# A nanobody against the sheet and helices of a RelE/ParE family toxin

The surface covered by this nanobody was a patch of β-sheet and the helical flank beside it, on a RelE/ParE family toxin from a type II toxin-antitoxin system. It offered exposed hydrophobic side chains, a strand backbone available for hydrogen bonding, and a scattering of charges. Every structure and outcome described here came from computation, and nothing was measured.

Target sequence: MIEIYFSQKAARQIKKLNKEAQKQIKKWKEEMQSLESPNQKGKALKGNLKGLWRYRINDYRLICLNDDKKLTILCLEVGHRKEIYKP

Starting nanobody: EVQLVESGGGLVQAGGSLRLSCAASGFTFSEVVMTWYRQAPGKEREWVAAITRSGTTFYADSVKGRFTISRDNSKNTVYLQMNSLKPEDTAVYYCNVMSPLGDWFAPDYWGQGTQVTVSS

Predicted structure:
């Protein structure tokens, strides 16, 4: 199973979201854990964010590290698409 | 209660090395991902490195090849070996934890950090 961890910053960001958004993130986590690879969803970032991976949940974005051989996702930040994606 | 105590910082010339330690308590150390962050004056705290329960490592591009994160679960300690230090590595260094969502939500746990100063 894919292991998914959240930084304290990401956890705090999720806690500030409304209950529906928190429910959508929990659902995303469960869906991701059933996949064969963390790379089946999301998109690799480029430029000054090279090495990071972005997952999309409605208007929210998760900025993560992942390892498709060790089946791991480390979520560093979570936020609204206009707030979190600023180069 | 969670405690994180960073140590090992100091003043070093560019090109030098330091080894940081972080002693952790108040949680099951072997079940978490451990991380290092740093904060330079006037800047936001930035992620530096992470090490998973199984020993898989991740590094920010700015430190790849120079820094090595490691952990010793028998001592509840995470380490950061910093080689080829540059003046831009000057910062207060902090360790932190990553955990699954759920009952792990708690107030932010940050130690006082350890100052690393790299002179040219």
């Amino acid at each position: 199973m894919i292991e998914i961890y959240f930084s304290q910053k990401a956890a705090r960001q999720i806690k500030k979201l409304n209950k529906e958004a928190q429910k959508q993130i929990k659902k995303w986590k469960e869906e991701m854990q059933s996949l064969e690879s963390p790379n089946q969803k999301g998109k690799a970032l480029k430029g000054n964010l090279k090495g990071l991976w972005r997952y999309r949940i409605n208007d929210y974005r998760l900025i993560c590290l992942n390892d498709d051989k060790k089946l791991t996702i480390l979520c560093l930040e979570v936020g609204h698409r206009k707030e979190i994606y600023k180069p | 209660e969670v405690q994180l105590v960073e140590s090992g910082g100091g003043l070093v010339q560019a090109g030098g090395s330091l080894r940081l330690s972080c002693a952790a308590s108040g949680f099951t150390f072997s079940e978490v991902v451990m991380t290092w962050y740093r904060q330079a004056p006037g800047k936001e705290r930035e992620w530096v490195a992470a090490i998973t329960r199984s020993g898989t490592t991740f590094y920010a591009d700015s430190v790849k090849g120079r820094f090595t994160i490691s952990r010793d679960n028998s001592k509840n300690t995470v380490y950061l070996q910093m080689n080829s230090l540059k003046p831009e590595d000057t910062a207060v260094y902090y360790c932190n934890v990553m955990s699954p969502l759920g009952d792990w939500f708690a107030p932010d746990y940050w130690g006082q950090g350890t100052q690393v100063t790299v002179s040219s």

Numbering is sequential along each chain and follows no antibody scheme. In the starting model, binder Val33, Trp47, Phe58 and Met98 covered the sheet around target Tyr5, Leu65, Leu74 and Leu76. In CDR3, Ser99 paired its backbone with that of target Phe6, and Leu101 lay against target Phe6 and Ile14. Binder Arg53 and Asp108 formed salt bridges with target Glu3 and Arg12, respectively. Each step was made on, and compared with, the best design so far, called the parent.

## CDR3 beside the first strand

Step 1 combined p.Pro100Thr with p.Leu101Phe, and predicted binding was essentially unchanged. Threonine rested on target Tyr5 as proline had. Phenylalanine kept target Phe6 but exchanged Ile14 for Lys26 and Lys29, while binder Phe58 picked up target Thr72 and binder Trp104 reached target Ala11. The rearrangement brought no net benefit, so the starting design remained the parent.

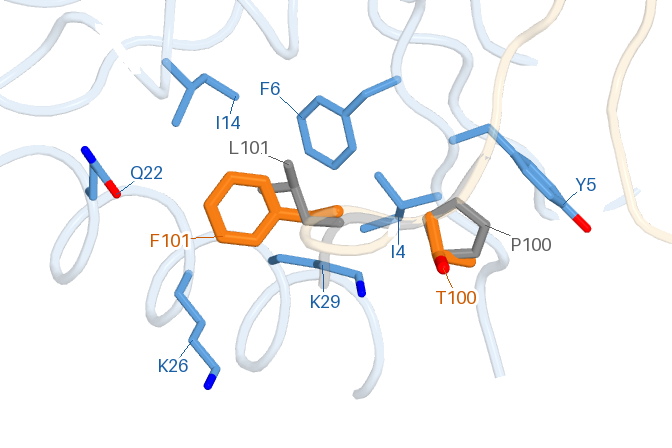
The p.Leu101Phe and p.Pro100Thr substitutions, with old side chains in gray, new ones in orange, and target residues including Tyr5, Phe6, Ile14, Lys26 and Lys29 in blue. Each close-up shows one of several predicted models, with close polar atoms joined by dashes; the description keeps to bonds found in a majority of the models.

## CDR2 on the face of the sheet

In step 2, p.Phe58Val and p.Pro107Ala were made together, and predicted affinity fell. The phenyl ring had spanned target Leu65, Asn66, Asp67 and Leu74, whereas valine reached only Leu65. Binder residue 107 merely grazed target Gln8 in either form, so the lost coverage of the sheet was the likelier cause.

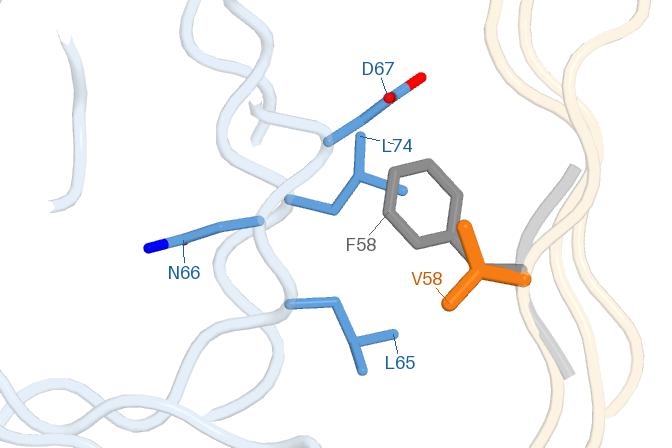
The p.Phe58Val substitution beside target Leu65, Asn66, Asp67 and Leu74.

Step 3 made p.Phe58Asn alone, and predicted binding was greatly reduced. The complex could not be modelled reliably, leaving no new contacts to interpret. A small polar amide was presumably a poor replacement for a ring lying across the target's leucines.

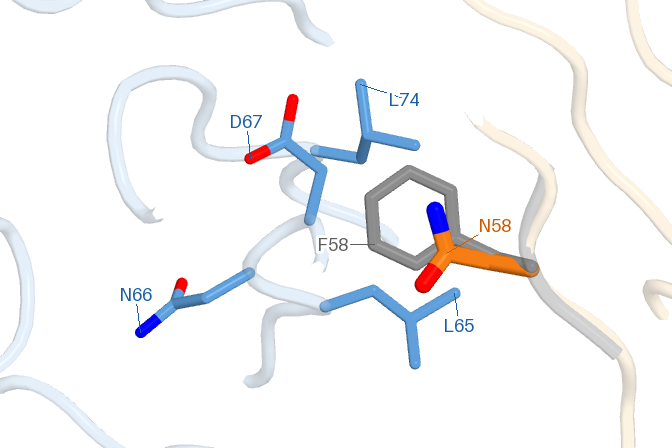
The p.Phe58Asn substitution with target Leu65, Asn66, Asp67 and Leu74.

With p.Val33Gln and p.Phe58Tyr in step 4, predicted affinity fell steeply. Binder Val33, in CDR1, had sat against target Tyr5 and Leu74, but the variant's placement was too uncertain to read. Both substitutions added polar groups over a hydrophobic surface, and either could have been responsible.

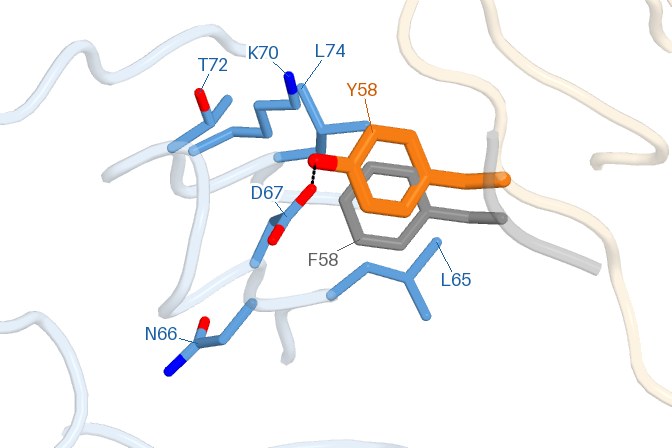
The p.Phe58Tyr substitution among target Leu65, Asn66, Asp67, Lys70, Thr72 and Leu74.

Step 5 paired p.Phe58Met with p.Val97Asp, and predicted binding was sharply reduced. Again no dependable binding mode emerged. Methionine lacked the ring's flat face, and aspartate put a charge at the base of CDR3, where valine had only skirted target Phe6, Ser7 and Gln8. Their effects could not be separated.

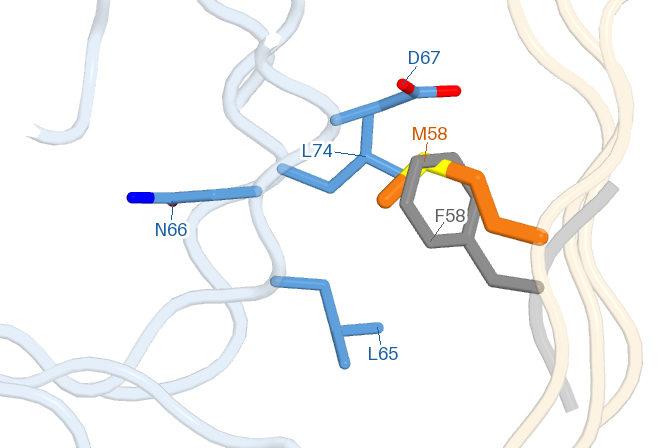
The p.Phe58Met substitution near target Leu65, Asn66, Asp67 and Leu74.

Step 6 introduced p.Phe58Ile by itself, and predicted affinity fell. Like valine, isoleucine held on to target Leu65 but lost Asn66, Asp67 and Leu74. Hydrophobicity alone seemed insufficient without the breadth of the ring. None of these variants displaced the starting design.

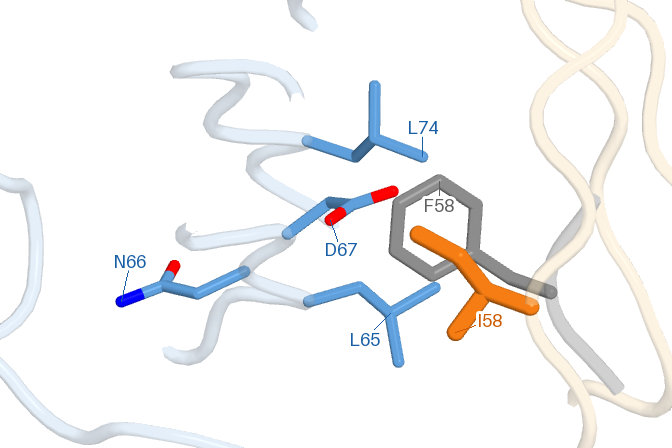
The p.Phe58Ile substitution alongside target Leu65, Asn66, Asp67 and Leu74.

## CDR3 near target Glu3 and Gln8

Step 7 brought in p.Pro100Lys and p.Tyr109Phe, and predicted affinity rose. Lysine preserved the packing against target Tyr5 and added a salt bridge to target Glu3, a good match for a hydrocarbon stem ending in a positive charge. Phe109 kept the backbone hydrogen bond to target Gln8 and also packed against that residue. The salt bridge was a plausible source of the gain, although this step did not isolate it. Both substitutions were carried forward.

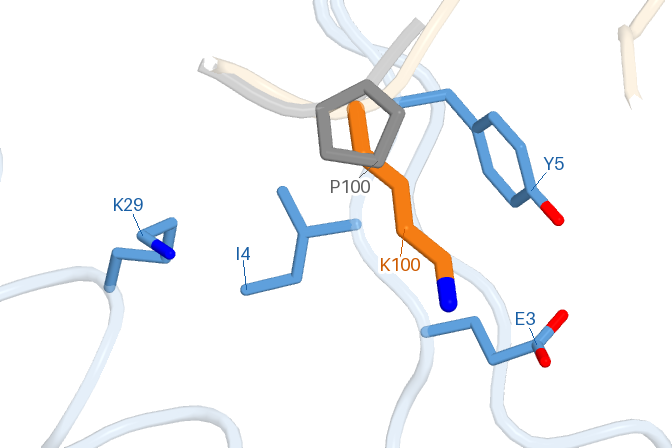
The p.Pro100Lys substitution with target Glu3, Ile4, Tyr5 and Lys29.

## The sheet and the first helix

In step 8, the new parent received p.Phe58Asn and p.Val97Ile, and predicted binding was greatly reduced. Asparagine touched only target Leu65, and isoleucine loosened the contact that valine made with target Gln8 in this parent. Binder Thr56 lost target Lys70, and binder Phe105 lost target Ala11. New contacts with target Lys29 and Gln8, from Leu101 and Pro107, did not compensate. Given step 3, the asparagine was probably enough to explain the loss.

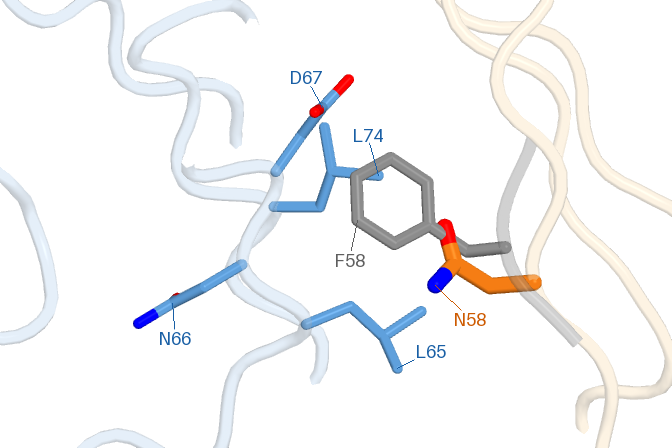
The p.Phe58Asn substitution facing target Leu65, Asn66, Asp67 and Leu74.

Step 9 combined p.Phe58Tyr with the reversion p.Phe109Tyr, and predicted affinity fell. Tyr58 gained a hydrogen bond to target Asp67 but gave up Asn66, while Tyr109 scarcely reached target Gln8. CDR3 also shifted its helical contacts, with Trp104 replacing Phe105 on target Ala11. Either hydroxyl could have carried the cost, and the added hydrogen bond did not rescue the pair.

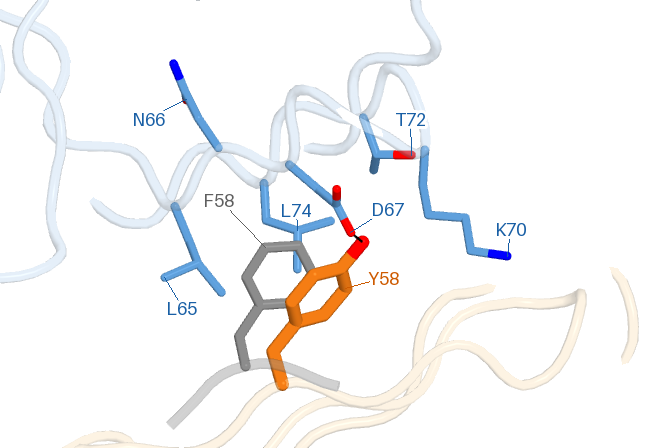
The p.Phe58Tyr substitution beside target Leu65, Asn66, Asp67, Lys70, Thr72 and Leu74.

When step 10 introduced p.Val33Glu and p.Phe105Leu, predicted affinity fell a long way. Glutamate retained target Tyr5 but lost Leu74, and leucine retained target Lys15 but lost Ala11. Binder Arg53 also lost its salt bridge to target Glu3 and its hydrogen bond to Tyr5. A carboxylate on this hydrophobic patch, close to an acidic target residue, looked like the more disruptive change.

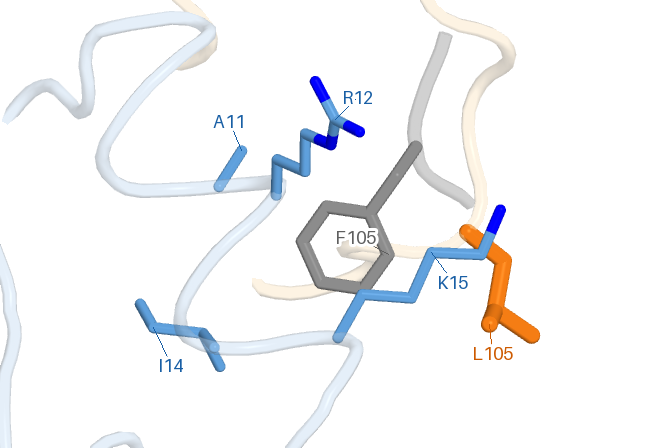
The p.Phe105Leu substitution with target Ala11, Arg12, Ile14 and Lys15.

Step 11 put p.Phe105Leu together with p.Phe109Tyr and left predicted binding about the same. This time leucine kept target Ala11 and let go of Lys15, while tyrosine again drew back from target Gln8. Tolerance of this pair suggested that Tyr58 and Glu33 had been the main liabilities in steps 9 and 10. The design from step 7 remained the parent.

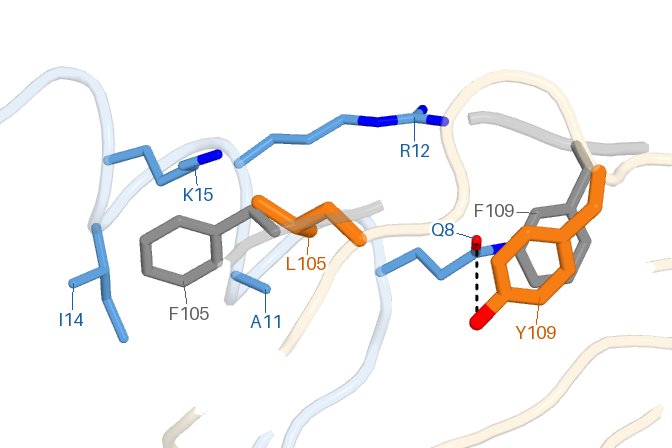
The p.Phe105Leu and p.Phe109Tyr substitutions along target Gln8, Ala11, Arg12, Ile14 and Lys15.

## The charged rim and the helical flank

Step 12 made p.Arg53Lys and p.Pro107Asp, and predicted binding was improved. The local contacts did not explain this. Lysine gave up arginine's salt bridge to target Glu3 and hydrogen bond to Tyr5, and aspartate, like proline, only brushed target Gln8. Elsewhere, binder Phe58 gained target Thr72 and binder Leu101 gained target Lys26 and Lys29, although Phe105 lost target Ala11. The loops may have settled differently, or an acidic residue may have suited the basic helix nearby. Both substitutions passed into the parent.

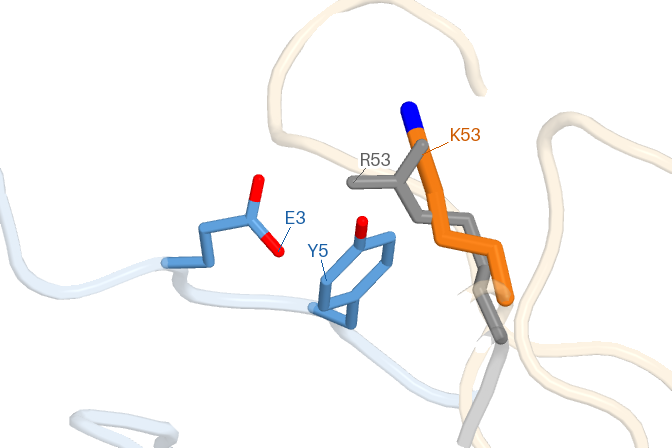
The p.Arg53Lys substitution next to target Glu3 and Tyr5.

In step 13, p.Leu101Trp was the only substitution, and predicted affinity rose. The indole kept leucine's contacts with target Phe6, Lys26 and Lys29 and extended to Ile14 and Ile25. It appeared to fill a hydrophobic recess between strand and helices, bordered by the lysines' aliphatic stems. The phenylalanine of step 1, tested in a different background, had reached neither isoleucine. Trp101 was retained.

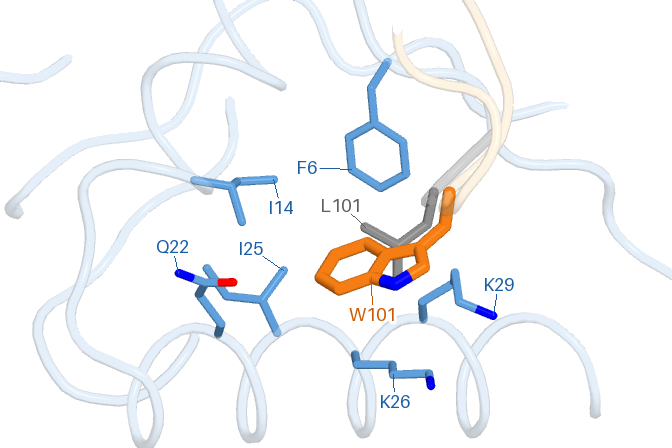
The p.Leu101Trp substitution among target Phe6, Ile14, Gln22, Ile25, Lys26 and Lys29.

## Along the first strand and across the sheet

Step 14 paired p.Lys100Tyr with p.Asp107Asn, and predicted binding was reduced. Tyrosine packed against target Tyr5 and hydrogen-bonded to it, but the salt bridge to target Glu3 was gone. Binder residue 107 stayed at the fringe of target Gln8. The result fitted a useful role for the Lys100 charge, though neutralizing Asp107 might also have contributed.

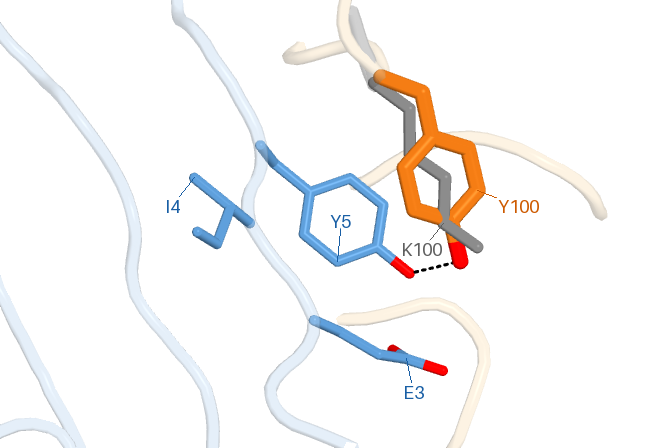
The p.Lys100Tyr substitution beside target Glu3, Ile4 and Tyr5.

With p.Phe58Val and p.Phe105Trp in step 15, predicted affinity fell sharply. Valine touched target Asp67 and Leu74 but lost Leu65, Asn66 and Thr72. Tryptophan preserved the backbone hydrogen bond that Phe105 made to target Lys15, so the loss most likely came from shrinking residue 58.

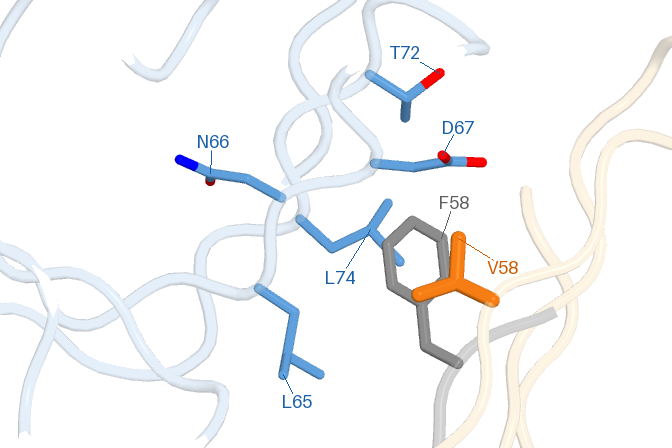
The p.Phe58Val substitution with target Leu65, Asn66, Asp67, Thr72 and Leu74.

Step 16 introduced p.Ser99Val and p.Phe109Tyr, with no appreciable change in predicted binding. Valine maintained the main-chain pairing with target Phe6, which needed no serine hydroxyl. Tyr109 no longer held target Gln8, and binder Asn96 lost its hydrogen bond there. Binder Val97 and Phe105 engaged Gln8 instead, perhaps making up the difference. The parent was kept.

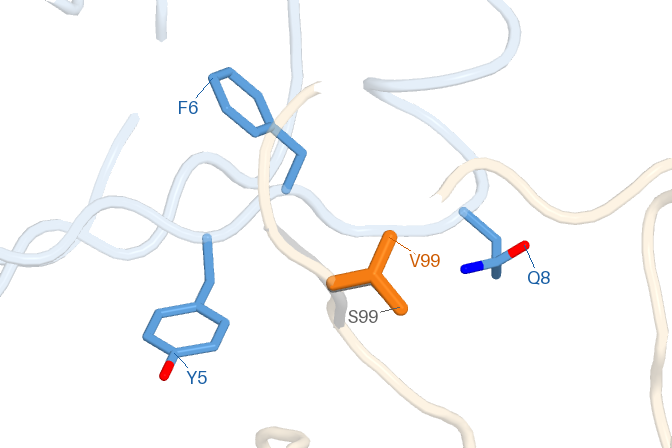
The p.Ser99Val substitution near target Tyr5, Phe6 and Gln8.

In step 17, p.Phe58His was combined with p.Met98Phe, and predicted binding was reduced. Histidine hydrogen-bonded to target Asp67 and still touched Leu74, but left Leu65, Asn66 and Thr72. Phe98 reproduced methionine's contacts except for target Cys75. Binder Trp101 gained target Gln22, while Lys100 lost its salt bridge to target Glu3. Either substitution could have been at fault, and neither was adopted.

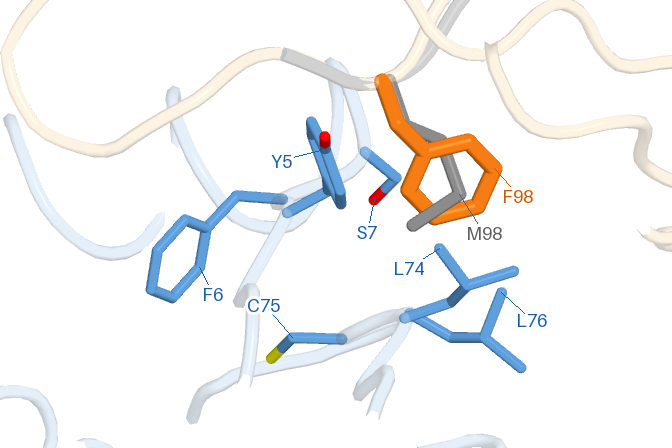
The p.Met98Phe substitution among target Tyr5, Phe6, Ser7, Leu74, Cys75 and Leu76.

## The whole interface

The best design was the one from step 13, carrying p.Arg53Lys, p.Pro100Lys, p.Leu101Trp, p.Pro107Asp and p.Tyr109Phe. Its predicted binding was greatly improved over the start, and its interface was modelled with confidence.

Final nanobody: EVQLVESGGGLVQAGGSLRLSCAASGFTFSEVVMTWYRQAPGKEREWVAAITKSGTTFYADSVKGRFTISRDNSKNTVYLQMNSLKPEDTAVYYCNVMSKWGDWFADDFWGQGTQVTVSS

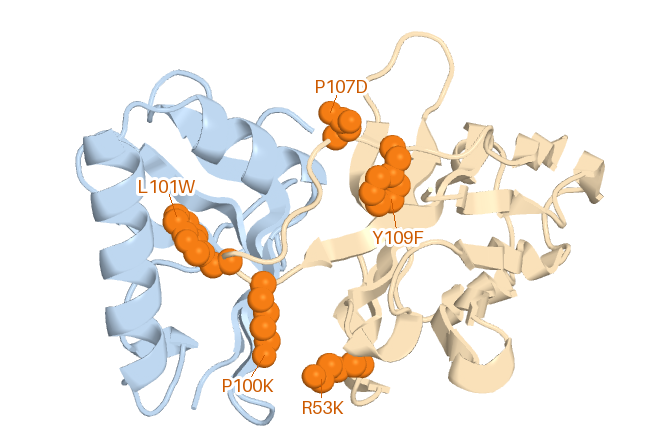
The final complex, with the target in pale blue, the binder in pale orange, and side chains that differ from the start as orange spheres.

The predictions favored broad hydrophobic coverage of the target's sheet by binder Val33, Trp47, Phe58 and Met98. Phenylalanine was the clear preference at position 58, since every design that replaced it lost predicted affinity. In CDR3 they favored backbone pairing from residue 99 to target Phe6, a large aromatic at 101 reaching target Ile14 and Ile25, and probably a long cationic side chain at 100 for target Glu3.

Along the first helix, binder Trp104 packed against target Ala11, Ile14 and Lys15, and Asp108 paired with target Arg12, though neither binder residue was varied. Positions 99, 105 and 109 tolerated some change, while Lys53 and Asp107 were supported only as a pair. The predictions argued against smaller or more polar side chains at 58, against trading packing there for a hydrogen bond to target Asp67, and, less directly, against polar or acidic residues at 33.